Side-chain replacements in a minibinder against a glyoxalase-family protein

The starting design was a helical minibinder of 93 residues, modelled against a glyoxalase/fosfomycin resistance/dioxygenase domain-containing protein from Gammaproteobacteria.

Target: MYIQPYLFFNGTCEEAVTFYAKALGGKVVMLSRFKDAPTPPPSSDPDGGPQATPEQIKENDNRVMHARVEVHGQVIMASDCPSHFTYEGIHGCSIALGFDDVATGEKAFNQLAEGGQVGMPFGETFWSERFGMVVDRFGVSWMVNAGKPKAVPEGG

Starting design: GRPTLAELVPRLRRLARKFPRSSEYRRYLERTLELLRNGEYREAEEMAEAYSFFFARQLAFVKGLTPRLRRRVAEAAALAQAIHEELERQRRQ

Structure prediction before any mutation:
């Protein structure tokens, strides 16, 4: 049994997965593009499914059909929405990262935050030595915990 | 009980024929069959995974698929997944 996030982008997938590999010390281990399986010209046959215009096919050439990033034996999967489909963004979720080492966690947080929007600065909380929240420049939300868990405060 | 490639390939070929020749869906299935025919098993394993997730996303997010098209796309997702799993199993032996 395993749990693997699948991230969905609107044309930025290759840039995003390359960014995550660098930020998290991982590797892009697989990446396929829509042009790697040539698509015939569009037709109006409804049994053929949604159809791309010639302009959309050209736009799709370098869009990512599927990618895998391997990080410490774990996998993040990702793809691009083809241009002939509606992209609705990434909503209502975050990826939570845990690091034993505070310095490693801080480096990861700072790299994820490059060009993004910090929601909670990476710092001490009552439950964690270091915790931060960021939406990266590709729209993915992250929570980063680092260090040892704190003891639960006793009620007063 | 797991299906073998000898069982899965004919099913995938029959399914591919149910889509029009201009269909993007058919092309992805035919690409998988082409890789298998050429003995390109590592690439076939990777592309089968890619197509299984692509077809699953069609079912989950594309509106307006007819019931017939939905059934064919669901079968495509299942066959692509099964082919990926069988190729992965053979590679790890």

All structures and binding changes described here were computed, not measured.

The binder's third helix lay across the target's strands, placing Phe53 against target Tyr6, His66 and Met77 and pairing Glu49 with target Arg68. Its second helix and the preceding loop followed the target's proline-rich stretch from Ala37 to Pro50. Each variant was made from the best design so far, called the parent.

When Tyr51Pro+Phe54Tyr was introduced, the predicted verdict for binding was impairment. Binder Tyr51 had rested on target Met65 and binder Phe54 on target Phe34, but the variant could not be placed reliably. Proline lacks the backbone NH that a helix needs and may have distorted the third helix, although the replacements were not tested separately. The parent was kept.

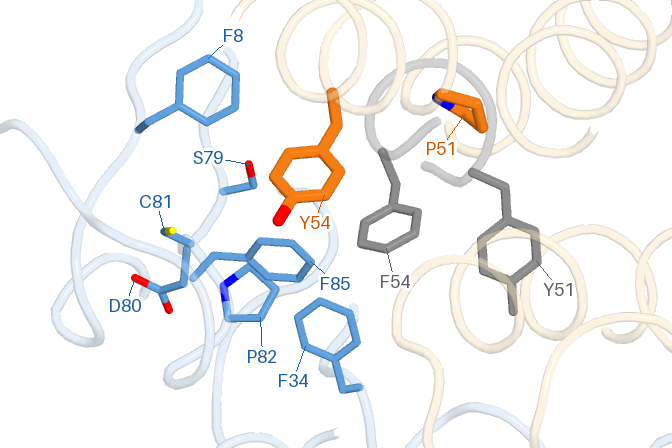
Tyr51Pro+Phe54Tyr, with old side chains in gray, new ones in orange and target residues, including Phe8, Phe34 and Pro82, in blue. These views use one predicted model apiece and draw its polar contacts as dashes; the text follows the consensus of the predictions, so the two can differ.

The Tyr25Ile+Glu49Thr variant was expected to bind far less tightly than the parent and was discarded. Binder Tyr25 had touched target Gly49 and Pro50, while binder Glu49 had made a hydrogen bond to target His66 and a salt bridge to Arg68. No dependable binding arrangement emerged. Threonine is short and uncharged, so loss of the salt bridge plausibly contributed.

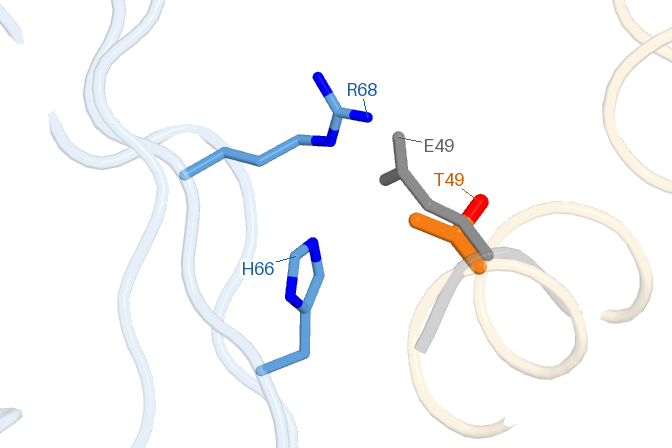
Glu49Thr beside target His66 and Arg68.

Following Ser23Arg+Arg31Glu, the complex showed impaired predicted binding, and the parent stood. Binder Ser23 had hydrogen-bonded to the backbone of target Gly48, and binder Arg31 had lain against target Ala37. The variant's placement was uncertain, but arginine may have crowded the loop, or glutamate may have been repelled by the acidic target.

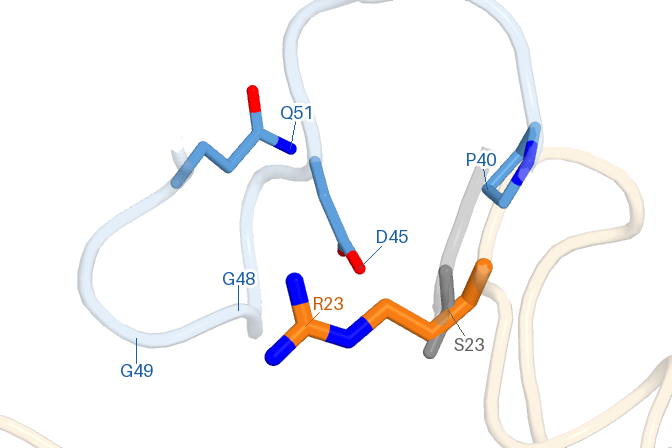
Ser23Arg near target Pro40, Asp45, Gly48 and Gly49.

With Arg57His+Leu65Phe, the computed verdict was essentially no change, so neither replacement was carried forward. Histidine retained the arginine's contact with target Tyr6 and Phe8 but lost its hydrogen bonds to Tyr6 and the Met65 backbone. Binder residue 65 only grazed target Pro50 in either form. The arginine's hydrogen bonds therefore appeared dispensable.

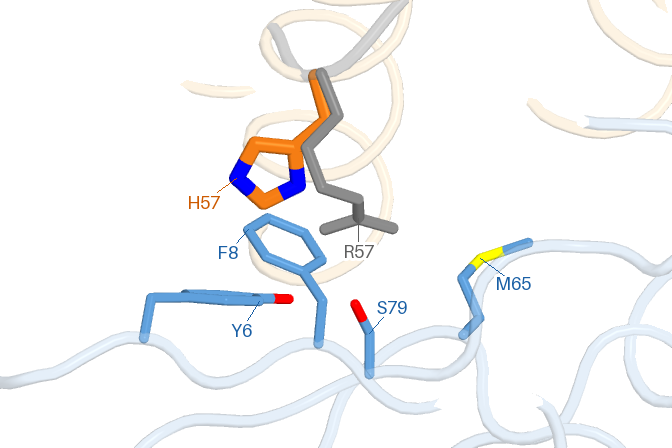
Arg57His among target Tyr6, Phe8, Met65 and Ser79.

The Tyr51Ile+Arg57Phe variant was predicted to bind more tightly and became the parent. Binder Phe57 lay against target Tyr6 and Phe8 without the former hydrogen bonds, while Ile51 touched target Met65 more lightly than tyrosine had. Elsewhere, binder Arg27 gained a hydrogen bond to the backbone of target Phe34. An aromatic patch probably suited a nonpolar ring better than a charged group, though either replacement could have supplied the gain.

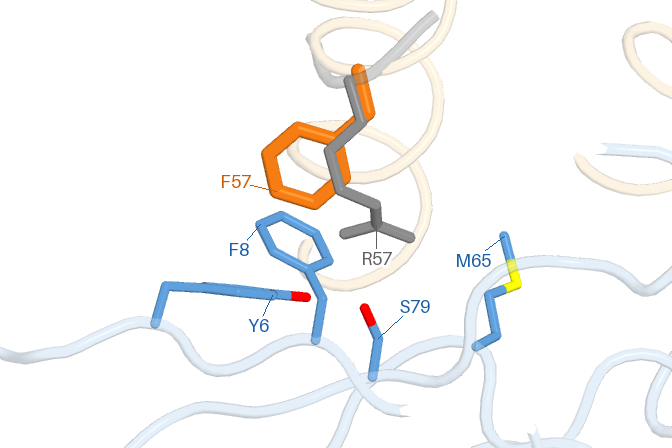
Arg57Phe among target Tyr6, Phe8, Met65 and Ser79.

Following Glu46Tyr+Phe53Ser, modelled binding was greatly impaired, and the variant was dropped. Binder Glu46 had contacted target Met30, and binder Phe53 had covered target Tyr6, His66 and Met77. No trustworthy complex was obtained. Serine could not fill the space of a phenyl ring, which was a likely cause, although the bulkier residue 46 may also have interfered.

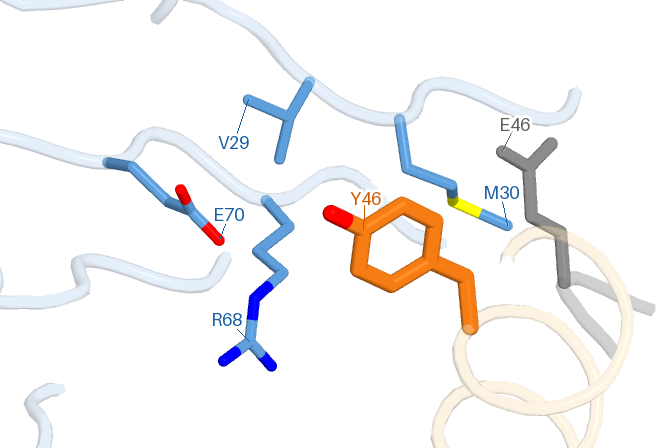
Glu46Tyr near target Val29, Met30, Arg68 and Glu70.

When Phe57Arg+Val62Gly was introduced, the prediction was impairment, and the parent was retained. The restored arginine touched target Phe8 but not Tyr6, and glycine gave up the valine's contact with target Phe85. Binder Arg27 also lost hydrogen bonds to the target backbone. The result was consistent with a need for nonpolar cover over these aromatic residues.

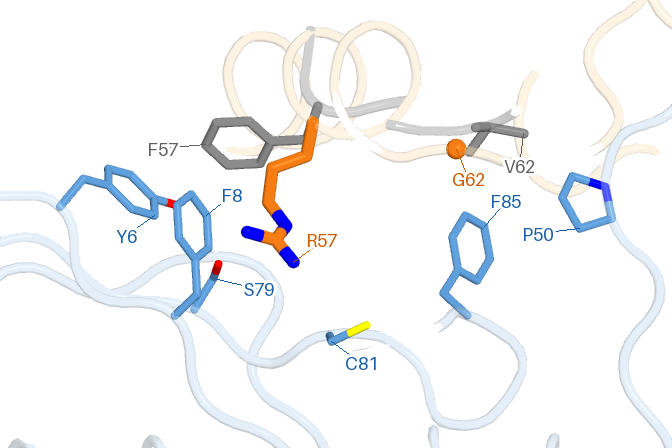
Phe57Arg+Val62Gly with target Tyr6, Phe8, Pro50 and Phe85.

The Arg27Tyr+Phe54Tyr variant was expected to bind more tightly than the parent, and both replacements were carried forward. Binder Arg27 had hydrogen-bonded to the target backbone at Phe34, Ala37 and Pro38. Tyrosine instead bonded to the backbone of target Asp36 and lay along Asp36 to Pro38. Binder Tyr54 kept its predecessor's contacts with target Phe34 and Met65 and also reached Pro82. Aromatic rings fit well against proline, which may have helped at either site. The result also pointed to Pro51 as the likelier fault in Tyr51Pro+Phe54Tyr.

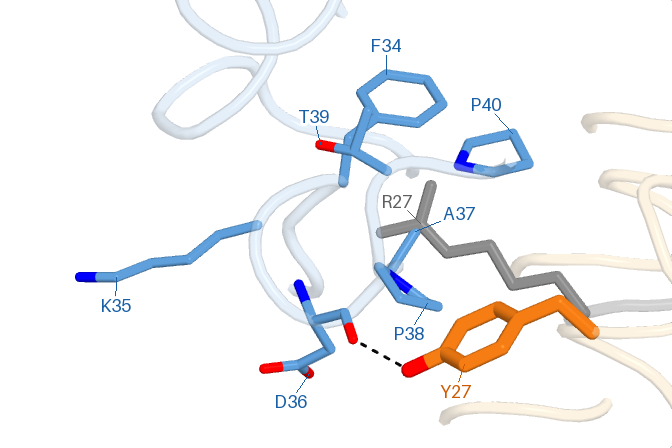
Arg27Tyr along the target segment from Phe34 to Pro40.

Following Glu49His+Phe53Tyr, the complex showed weaker predicted binding, and the parent stood. Binder Tyr53 kept the same target neighbours as phenylalanine. Binder His49 touched target Met30 and hydrogen-bonded to Arg68, but the salt bridge and the bond to target His66 were gone. Losing the charge pair may have been costly, as may burying a new hydroxyl group.

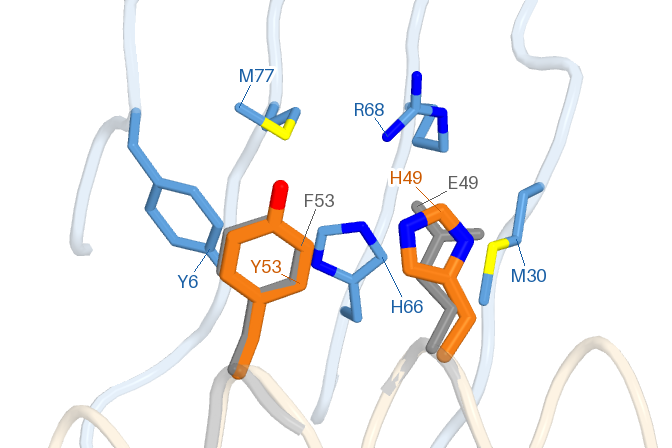
Glu49His+Phe53Tyr with target Tyr6, Met30, His66, Arg68 and Met77.

With Pro20Leu+Ser23Gln, the computed verdict was severe impairment, and the variant was rejected. Binder Pro20 had nestled against target Asp45, Asp47 and Gly48, whereas leucine found no lasting partner. Glutamine exchanged the serine's hydrogen bond to target Gly48 for contact with Pro41. The binder shifted, and its Tyr27 let go of target Asp36 and Ala37. Compact residues in this loop apparently helped to position the neighbouring helix.

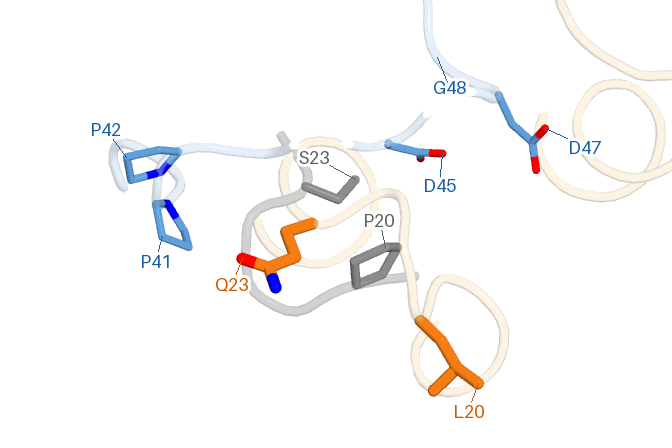
Pro20Leu+Ser23Gln near target Pro41, Asp45, Asp47 and Gly48.

The Tyr25Gln+Tyr54Val variant was predicted to bind much less tightly and was set aside. In the parent, Tyr25 only brushed target Gly48 to Pro50, whereas Tyr54 spanned target Phe34, Met65 and Pro82. The variant had no well-defined position. Valine, being short and a poor helix former, was the more obvious suspect, but Tyr25 could also have supported the binder's own fold.

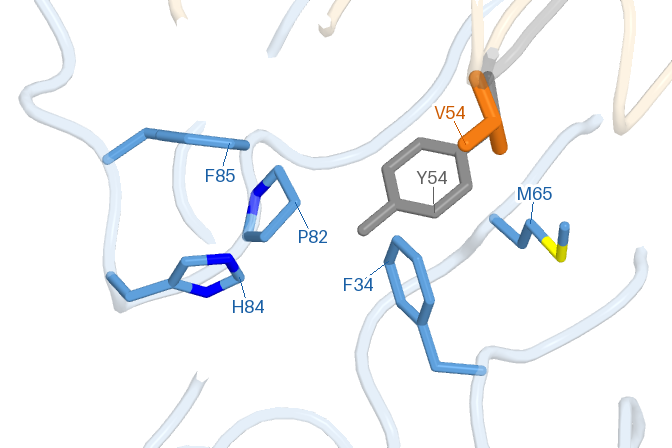
Tyr54Val among target Phe34, Met65, Pro82, His84 and Phe85.

Following Phe61Gln+Val62Gly, modelled binding was impaired, so the parent was kept. Binder residue 61 moved from target Phe8 to Phe85, glycine lost the valine's hold on Phe85, and binder Phe57 left target Tyr6 for Pro82 and Phe85. Nonpolar bulk at the end of the third helix seemed useful, although Val62Gly was again accompanied by another replacement.

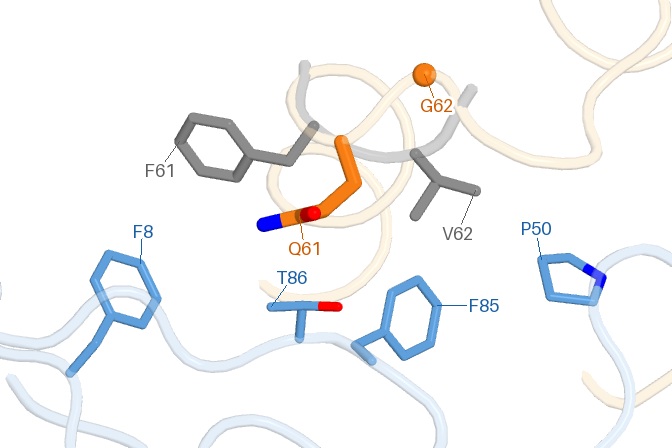
Phe61Gln+Val62Gly with target Phe8, Pro50, Phe85 and Thr86.

When Pro20Ile+Glu46Val was introduced, the predicted verdict was impairment, and neither replacement was retained. Valine still touched target Met30, and isoleucine kept target Asp45 and Gly48 but lost Asp47. The hydrogen bond from binder Ser23 to target Gly48 also disappeared, while binder Thr66 gained one to target Asp47. Proline's rigidity may have held the loop in a shape that served Ser23.

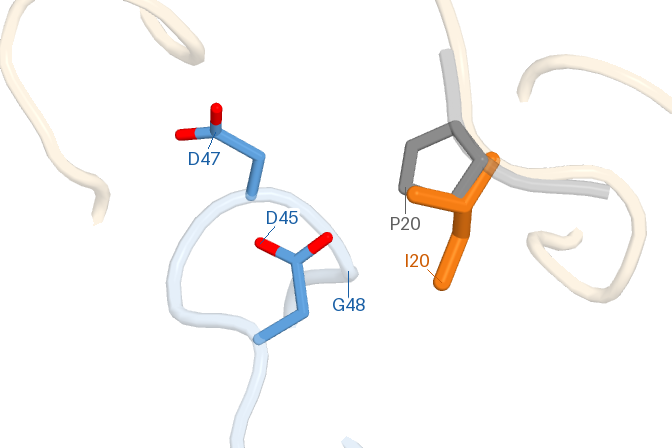
Pro20Ile beside target Asp45, Asp47 and Gly48.

The Tyr25Asp+Phe53Lys variant was expected to bind far less tightly than the parent and was discarded. It could not be positioned with confidence. Lysine put a charge where a ring had met target Tyr6, His66 and Met77, and aspartate replaced a light contact near the target's acidic loop. Either could have been unfavourable, but the result resembled the earlier loss of the ring at binder position 53.

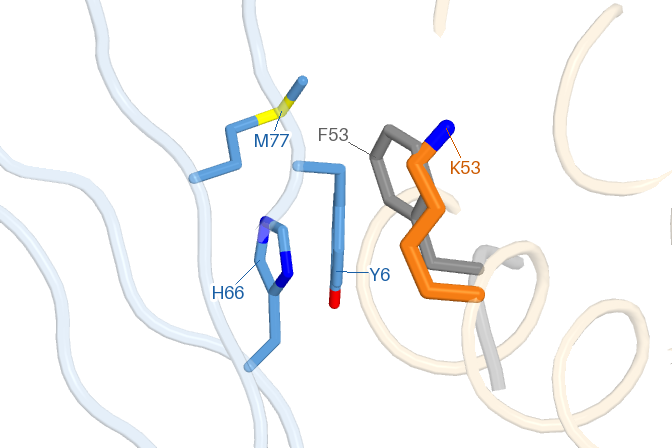
Phe53Lys facing target Tyr6, His66 and Met77.

Following Glu24Pro+Met47Trp, the complex showed improved predicted binding, and both replacements were kept. Binder Met47 had made no consistent contact in the parent, but tryptophan reached target Ser32, Asp36, Ala37 and Met65. Binder Pro24 met target Pro40, whereas glutamate had only skimmed Gly48 and His84. The hydrogen bond to the target Asp36 backbone passed from binder Tyr27 to Arg31. The large ring probably filled unused space, and proline is readily accommodated near the start of a helix, but their contributions were not separated.

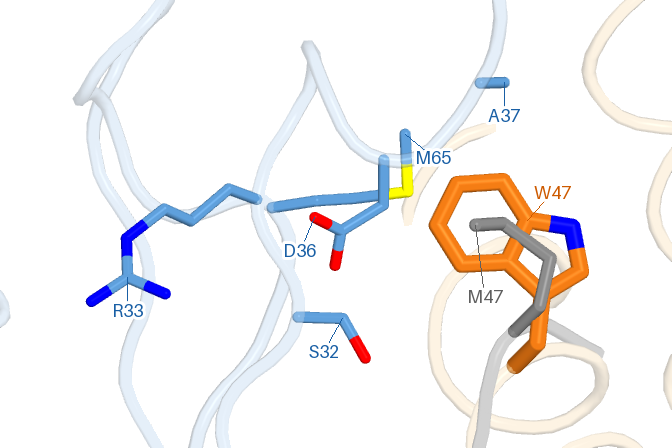
Met47Trp among target Ser32, Arg33, Asp36, Ala37 and Met65.

This variant was the best overall, with a confidently modelled interface and far better predicted binding than the starting design. It carried Glu24Pro+Arg27Tyr+Met47Trp+Tyr51Ile+Phe54Tyr+Arg57Phe.

Final design: GRPTLAELVPRLRRLARKFPRSSPYRYYLERTLELLRNGEYREAEEWAEAISFYFAFQLAFVKGLTPRLRRRVAEAAALAQAIHEELERQRRQ

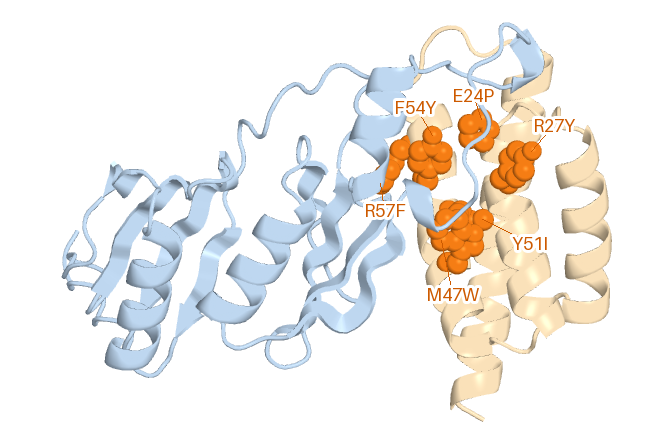
The whole final complex, with the target in pale blue, the binder in pale orange and the side chains that differ from the start as orange spheres.

Against this target, the predictions favored an aromatic face on the binder's third helix: Trp47 against target Ser32, Ala37 and Met65; Phe53 over target Tyr6, His66 and Met77; Tyr54 against target Phe34 and Met65; and Phe57 beside target Tyr6 and Phe8. Around that face, they favored an acidic Glu49 for target His66 and Arg68, and nonpolar residues at binder positions 61 and 62. Along the target's proline-rich loop, they favored a rigid Pro20 and a small, hydrogen-bonding Ser23 in the binder, followed by the rings of Pro24 and Tyr27.

Because replacements came in pairs, these individual preferences remained inferences. The predictions argued against small or charged substitutes for the central aromatic residues, removal of the binder's Tyr25 or Glu49, bulkier residues at positions 20 and 23, glycine at position 62, and proline in the middle of the third helix.